Shaping a minibinder against the phosphocarrier protein HPr

An arginine projects from a helix of the phosphocarrier protein HPr of Xylella fastidiosa, placing a positive charge beside a largely nonpolar surface. This site is the target of a 91-residue minibinder. All structures and changes in binding described here come from computation, not measurement.

Target sequence: MLEHELIVTNKLGLHARATAKLVQTMSKFQSNTTLSTKGREVNAKSIMGVMLLAASQGTVIRVRIDGEDEHTAMQALSELFENRFNEDT

Starting binder: QKEEIEKVVTLEFGDEPQSATVPLSEDTSVRFEIRKDGDKYFLTLYVREDGKDDTFEFELSEKDLREGEGALPYNIDDKYYHVILRLVPAQ

This is the structural model for those sequences.
Amino acid sequence: MLEHELIVTNKLGLHARATAKLVQTMSKFQSNTTLSTKGREVNAKSIMGVMLLAASQGTVIRVRIDGEDEHTAMQALSELFENRFNEDT
Amino acid sequence: QKEEIEKVVTLEFGDEPQSATVPLSEDTSVRFEIRKDGDKYFLTLYVREDGKDDTFEFELSEKDLREGEGALPYNIDDKYYHVILRLVPAQ
């Protein structure tokens, strides 16, 4: 089980494209991924769940990943945040 | 000064597919489509943002259907949109 904090740095926050890319990416892994912020905890494989985060730029998201492929799953999620979901600003 | 706007979309999930488009600006919109395939439901998002189009499809869990609510924030032209999606069972 891995725990990390990631920061939403893209200007628009977790809008439709970013949310969709996050769910699509995490759904490829066997590991269970939980995202939490401000008292809300959601399954990263649920499009409806991640939409409820409504995370804006600057939001700190706590990530919990548990499974056989947890290390590669955490790396993939971290890369999405580092690349600002392939948005330039 | 920033205007806040709520847009609520309700889709019924059942044997017939349903969709609705939420226009937000000239170059930004999101369309939601829910459909049944066998015993499973799928939600498709047709995303246009800054004139760039993408399509994403997701299988919906039983919990997704039971809770049936999601939200997308948008900040466009000094307006703040809250696009709320609600899923309800068809009769």

The first round makes the binder mutations E49D, F56Y, E67I and G68S. Originally, E49 touches target H15 and R17 near the like-charged E87, and F56 lies against target R17, A20 and K21. E67 has no steady contact, and G68 grazes target M48. Predicted affinity increases, making this the current lead. D49 keeps the salt bridge to R17 while avoiding E87, Y56 reaches target Q24, and I67 covers target M48 and L52. Less repulsion and more nonpolar burial may both contribute.

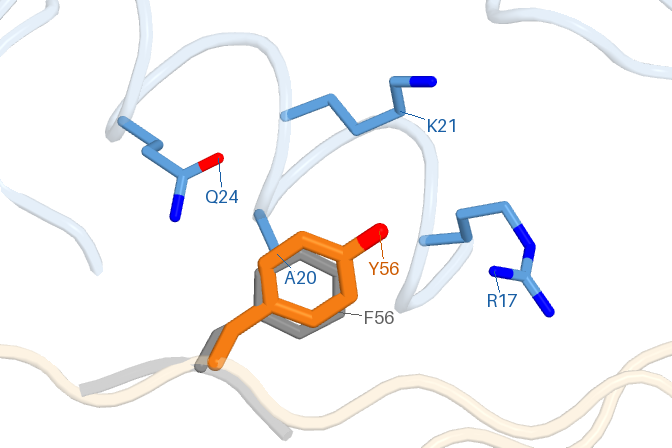
F56Y beside target R17, A20, K21 and Q24, with the old side chain gray, the new one orange and target residues blue. These views use one predicted model apiece and draw its polar contacts as dashes; some don't hold up in repeat predictions, and the text doesn't count them.

Next come S68I, P73L and Y74Q. S68 brushes target M48, P73 rests on target L14 and A54, and Y74 meets target H15 and hydrogen-bonds to the A16 backbone. The variant scores below the current lead. I68 finds no partner and Q74 keeps the tyrosine's contacts, but L73 trades L14 for target S56, possibly a poorer nonpolar fit.

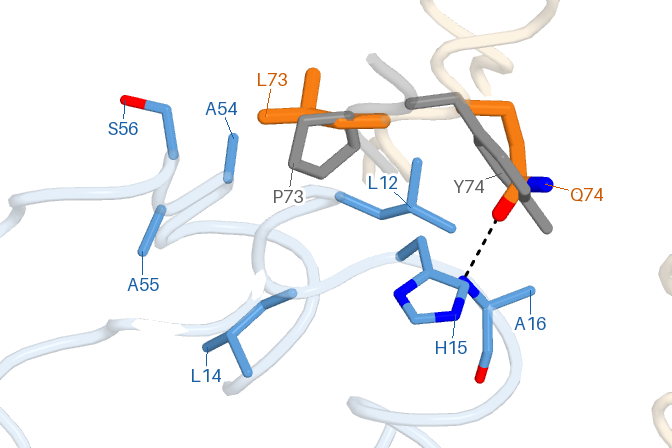
P73L and Y74Q near target L14, H15, A16, A54 and S56.

Round three changes the same proline and tyrosine through P73M and Y74V, adding E57D outside the interface. Predicted affinity decreases sharply. M73 gains backbone hydrogen bonds with target L14 and H15, but V74 only skims the site, probably being too short to replace the ring.

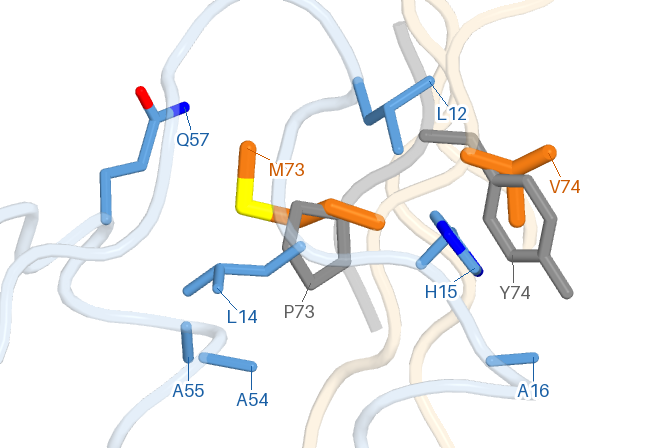
P73M and Y74V near target L14, H15, A16 and Q57.

Round four combines V47D, P73Y and N75M. Besides the proline's contacts, this involves V47 on target A16 and R17, and N75 on target L12. The set is expected to reduce affinity. D47 forms a salt bridge with R17 but gives up its packing, Y73 shifts to target S56, and M75 lies against target K11 and L12. The new charge pair apparently cannot repay the lost nonpolar contact.

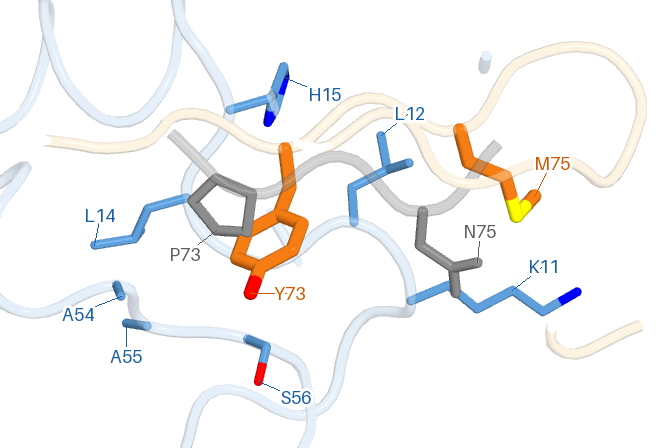
P73Y and N75M near target K11, L12, L14, A54 and S56.

D49E, E57D, F58L and P73F follow, revisiting earlier positions and altering F58, which spans target A20, V23, Q24 and I47. Together they are predicted to diminish binding. E49 and F73 add hydrogen bonds to the target backbone, yet L58 no longer reaches V23 and F73 loses the proline's packing, which may matter more.

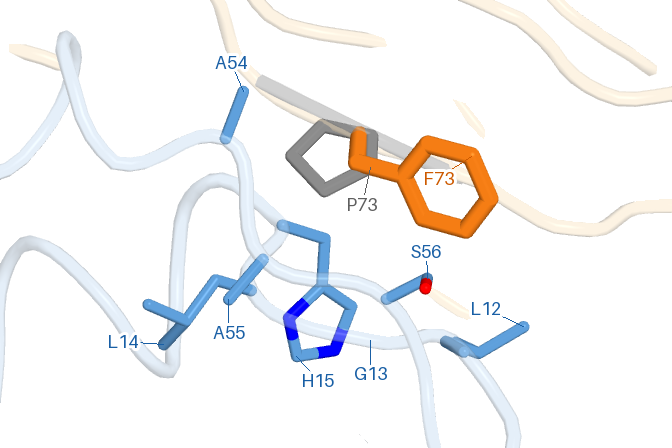
P73F near target L14, H15, A54 and S56.

Round six introduces T10I, K63E and A71T. Only A71 has a steady contact beforehand, a backbone hydrogen bond with target M51. The combination is expected to enhance affinity and is carried forward. E63 hydrogen-bonds to target N43, T71 keeps the backbone bond while touching target A54, and I10 stays off the interface. Either new contact could account for the gain.

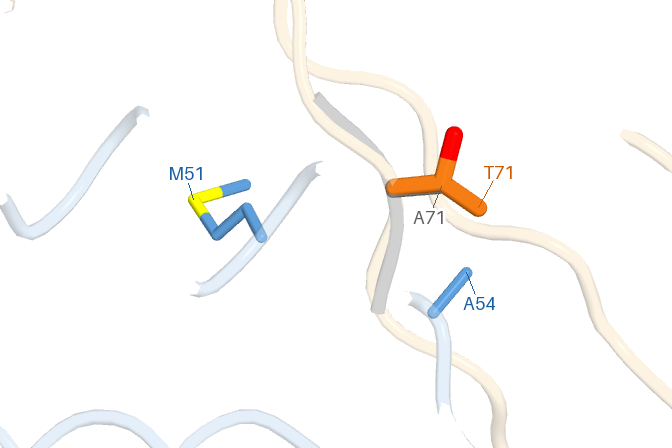
A71T beside target M51 and A54.

I67E alone then replaces the isoleucine lying on target M48 and L52. It is predicted to be harmful. The glutamate retains only L52, and several binder contacts with target R17 also disappear. A charged group probably suits this greasy patch poorly.

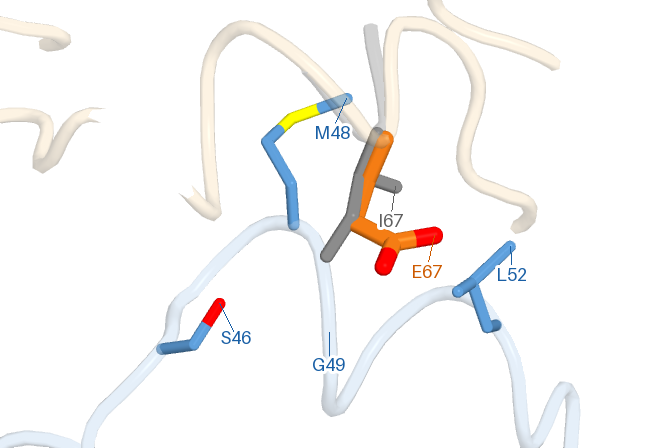
I67E near target S46, M48, G49 and L52.

S25D changes a strand residue with no steady target contact. The design scores slightly above the current lead and replaces it. D25 makes no contact either. Binder K52 gains contacts with target R17 and N86, but nothing clearly explains the small benefit.

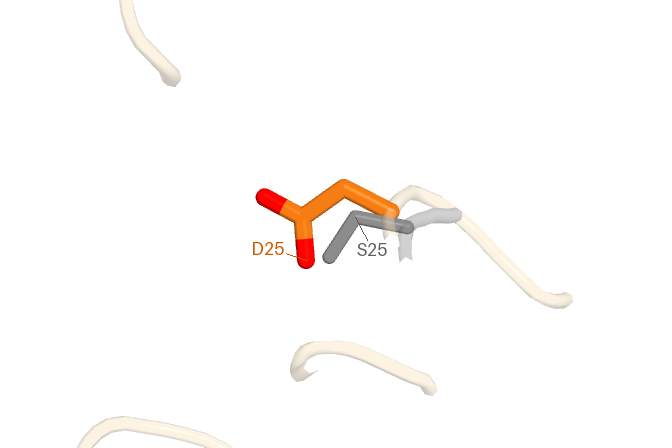
S25D, with no target residue close enough to draw.

Round nine makes R31K and D37E, both off the interface, and K52E, where the lysine touches target R17 and the N86 backbone. Predicted affinity is essentially unchanged, so the current lead stays. E52 keeps only its backbone hydrogen bond to R17.

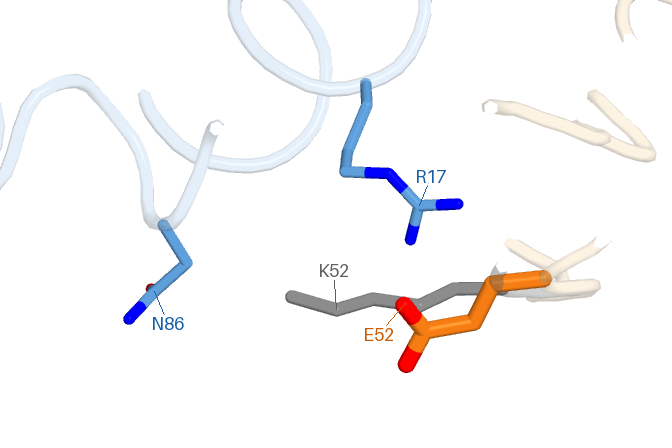
K52E beside target R17 and N86.

Round ten replaces that lysine by itself, again as K52E. The mutation is predicted to be harmless but is not adopted. The backbone bond to target R17 again survives, suggesting that the lysine side chain is dispensable.

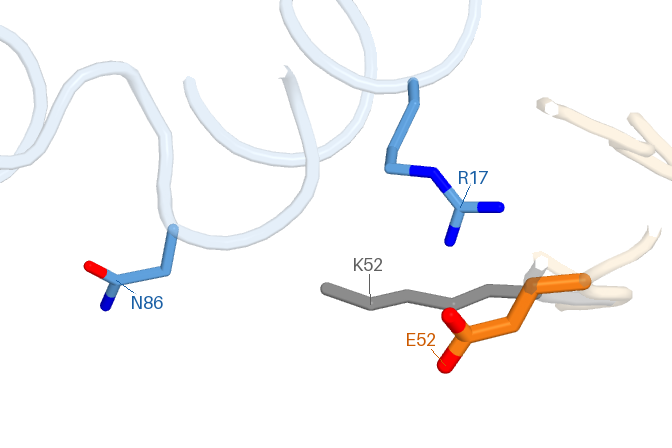
K52E as a single mutation, with target R17 and N86.

L43Y, L60V, P73W and Y74M come next. L43 contacts target I47, which L60 only grazes, while P73 and Y74 cover target L14, H15 and A54. The variant scores far below the current lead, and no reliable bound arrangement emerges. The larger rings may crowd the interface, but there are no contacts to check this against.

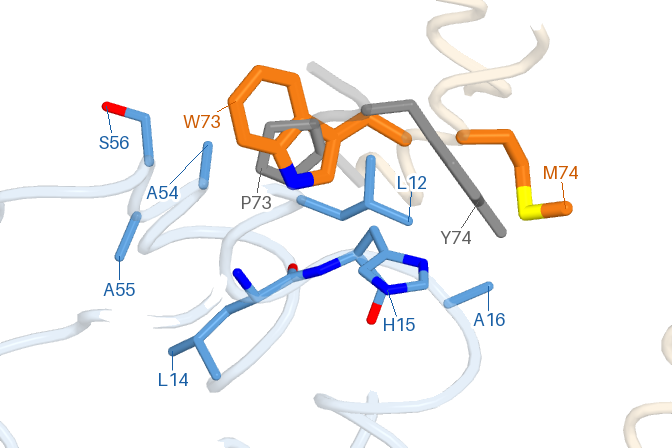
P73W and Y74M with target L14, H15, A16 and A54.

Round twelve tries D50K, K52W, T71I and P73I. The old residues touch, respectively, target D88, R17 and N86, M51 and A54, and L14 and A54. Predicted affinity decreases. K50 loses the hydrogen bond to the D88 backbone, W52 keeps only its backbone bond, and I71 behaves like threonine. I73 gains backbone bonds but stops packing against L14, one plausible cost among several.

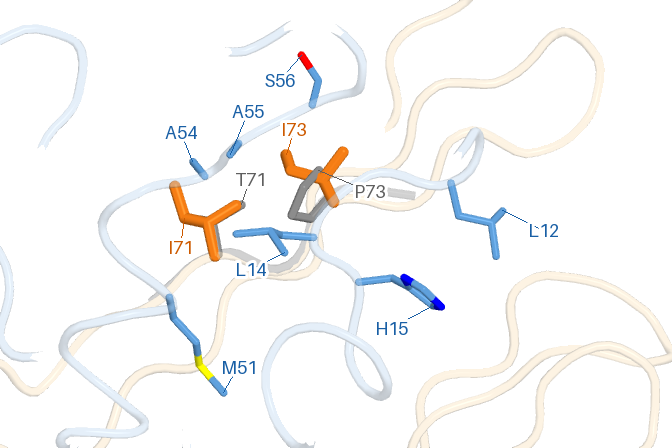
P73I and T71I near target L14, H15, M51, A54 and S56.

Q1S, R48H and Y80N all alter residues without a lasting target contact. The result scores level with the current lead and is set aside. The replacements also stay clear of HPr, which probably explains the tie.

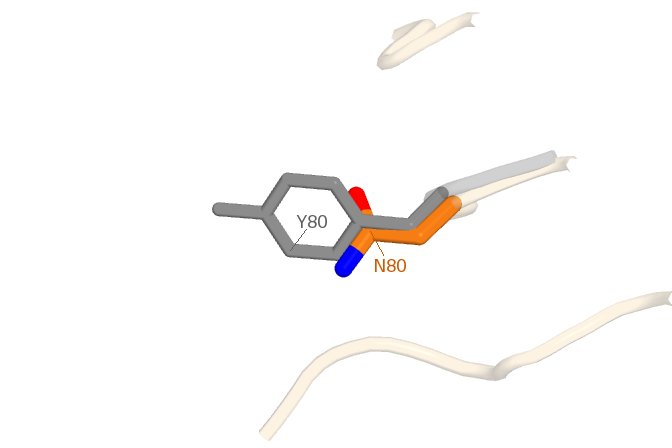
Y80N, with no target residue within drawing range.

T71V removes the hydroxyl from the threonine that meets target M51 and A54. Predicted binding holds steady, and the threonine is retained. Valine makes the same contacts, so the hydroxyl appears unnecessary.

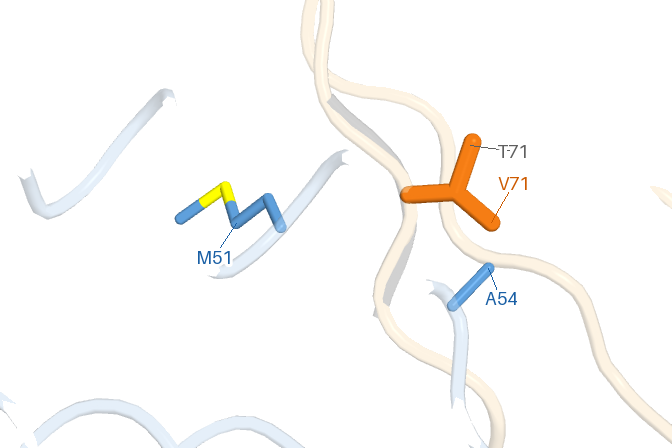
T71V beside target M51 and A54.

Round fifteen joins F13L, away from the target, with D49E and K52E, whose original residues both touch target R17. The trio is predicted to diminish binding. E49 adds hydrogen bonds but again approaches target E87. Since K52E alone is neutral, suspicion falls on that repulsion or on an effect of F13L within the binder.

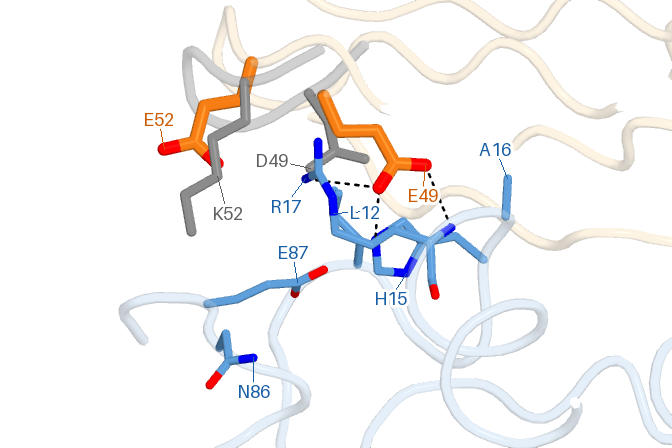
D49E and K52E near target H15, R17, N86 and E87.

Round sixteen makes D49E, Y56F, E62K and S68G. D49 pairs with target R17, Y56 hydrogen-bonds to it, E62 has no partner, and S68 skims target M48. These mutations are expected to reduce affinity. F56 still lies along the target helix but lacks the hydrogen bond, and E49 sits near target E87. Either could contribute.

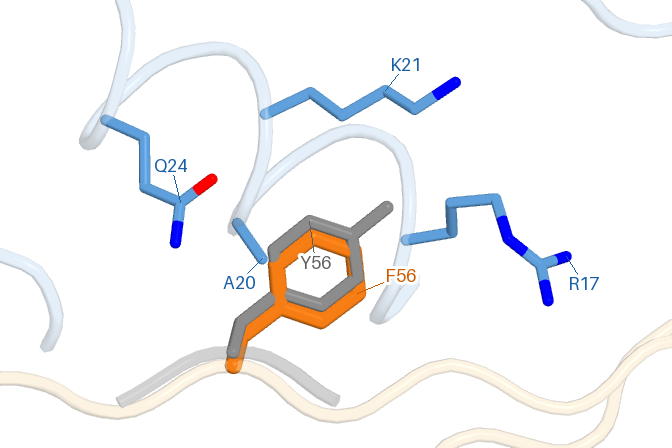
Y56F beside target R17, A20, K21 and Q24.

F58M, E69T and P73Q replace the ring that reaches target V23, a glutamate grazing target M48 and L52, and the proline on target L14 and A54. The design scores below the current lead. T69 remains peripheral, M58 misses V23, and Q73 exchanges packing against L14 for backbone bonds and contact with target A55. Lost nonpolar fit is again a likely cause.

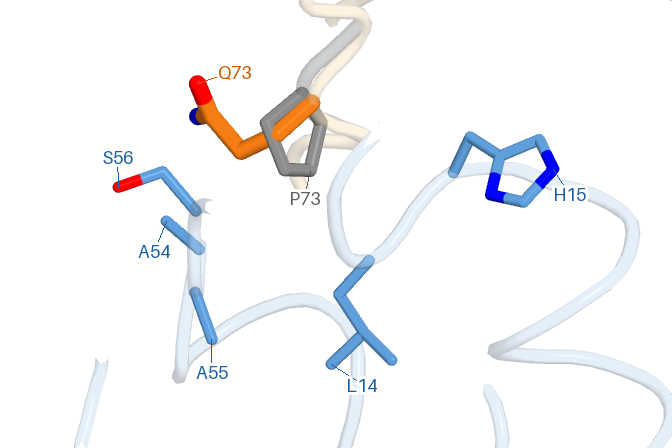
P73Q near target L14, H15, A54 and A55.

Round eighteen applies D49E, I67Q and S68G to the aspartate paired with target R17 and the residues beside target M48. The combination is predicted to be harmful. Q67 still touches target M48 and L52 and adds a hydrogen bond to the M48 backbone, but its polar amide may be costly to bury. E49 once more lies near target E87.

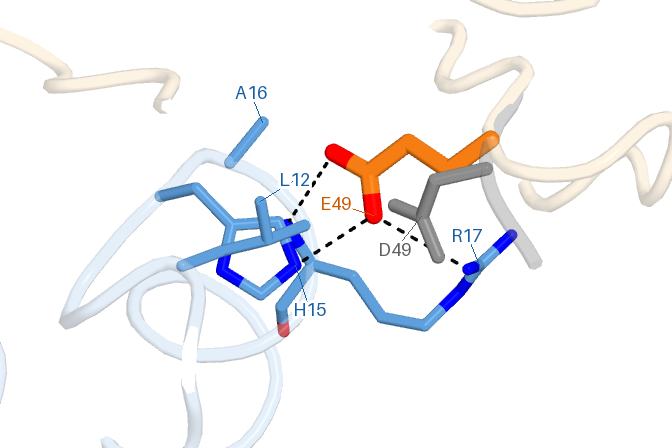
D49E near target L12, H15, A16 and R17.

The best design is therefore the one from round eight, carrying T10I, S25D, E49D, F56Y, K63E, E67I, G68S and A71T. Its predicted binding is far better than that of the starting binder, and its interface is modelled with confidence.

Final binder: QKEEIEKVVILEFGDEPQSATVPLDEDTSVRFEIRKDGDKYFLTLYVRDDGKDDTYEFELSEEDLRISEGTLPYNIDDKYYHVILRLVPAQ

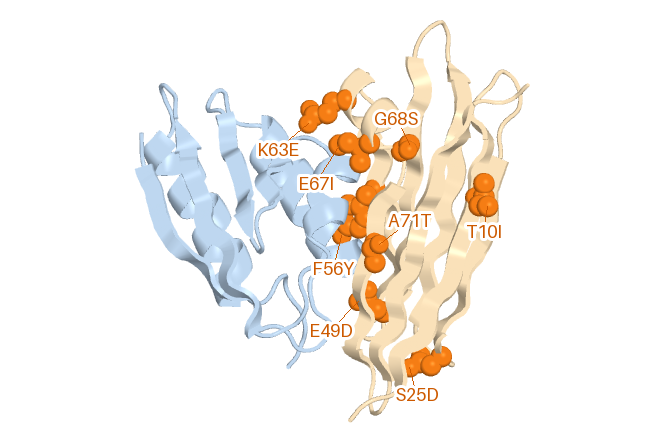
The final complex, with the target pale blue, the binder pale orange and side chains that differ from the start as orange spheres.

The predictions favor a binder that surrounds target R17 with short acidic side chains, D49 and D54, and covers the neighboring helical surface with V47 and the aromatic Y56 and F58. They favor a nonpolar residue at binder position 67 over target M48 and L52, the preference best supported by a single mutation, with binder E63 and D64 hydrogen-bonding to target N43 and S46 nearby. Along binder positions 71 to 75, they favor threonine or valine followed by leucine, proline, tyrosine and asparagine, which combine close packing with bonds to the target backbone. Binder position 52 accepts either lysine or glutamate.

The predictions argue against glutamate at binder position 67 and, though only from combined mutations, against glutamate at 49, aspartate at 47, nonaromatic residues at 58 or 74, and replacing P73. On this surface, extra hydrogen bonds do not appear to make up for lost nonpolar fit.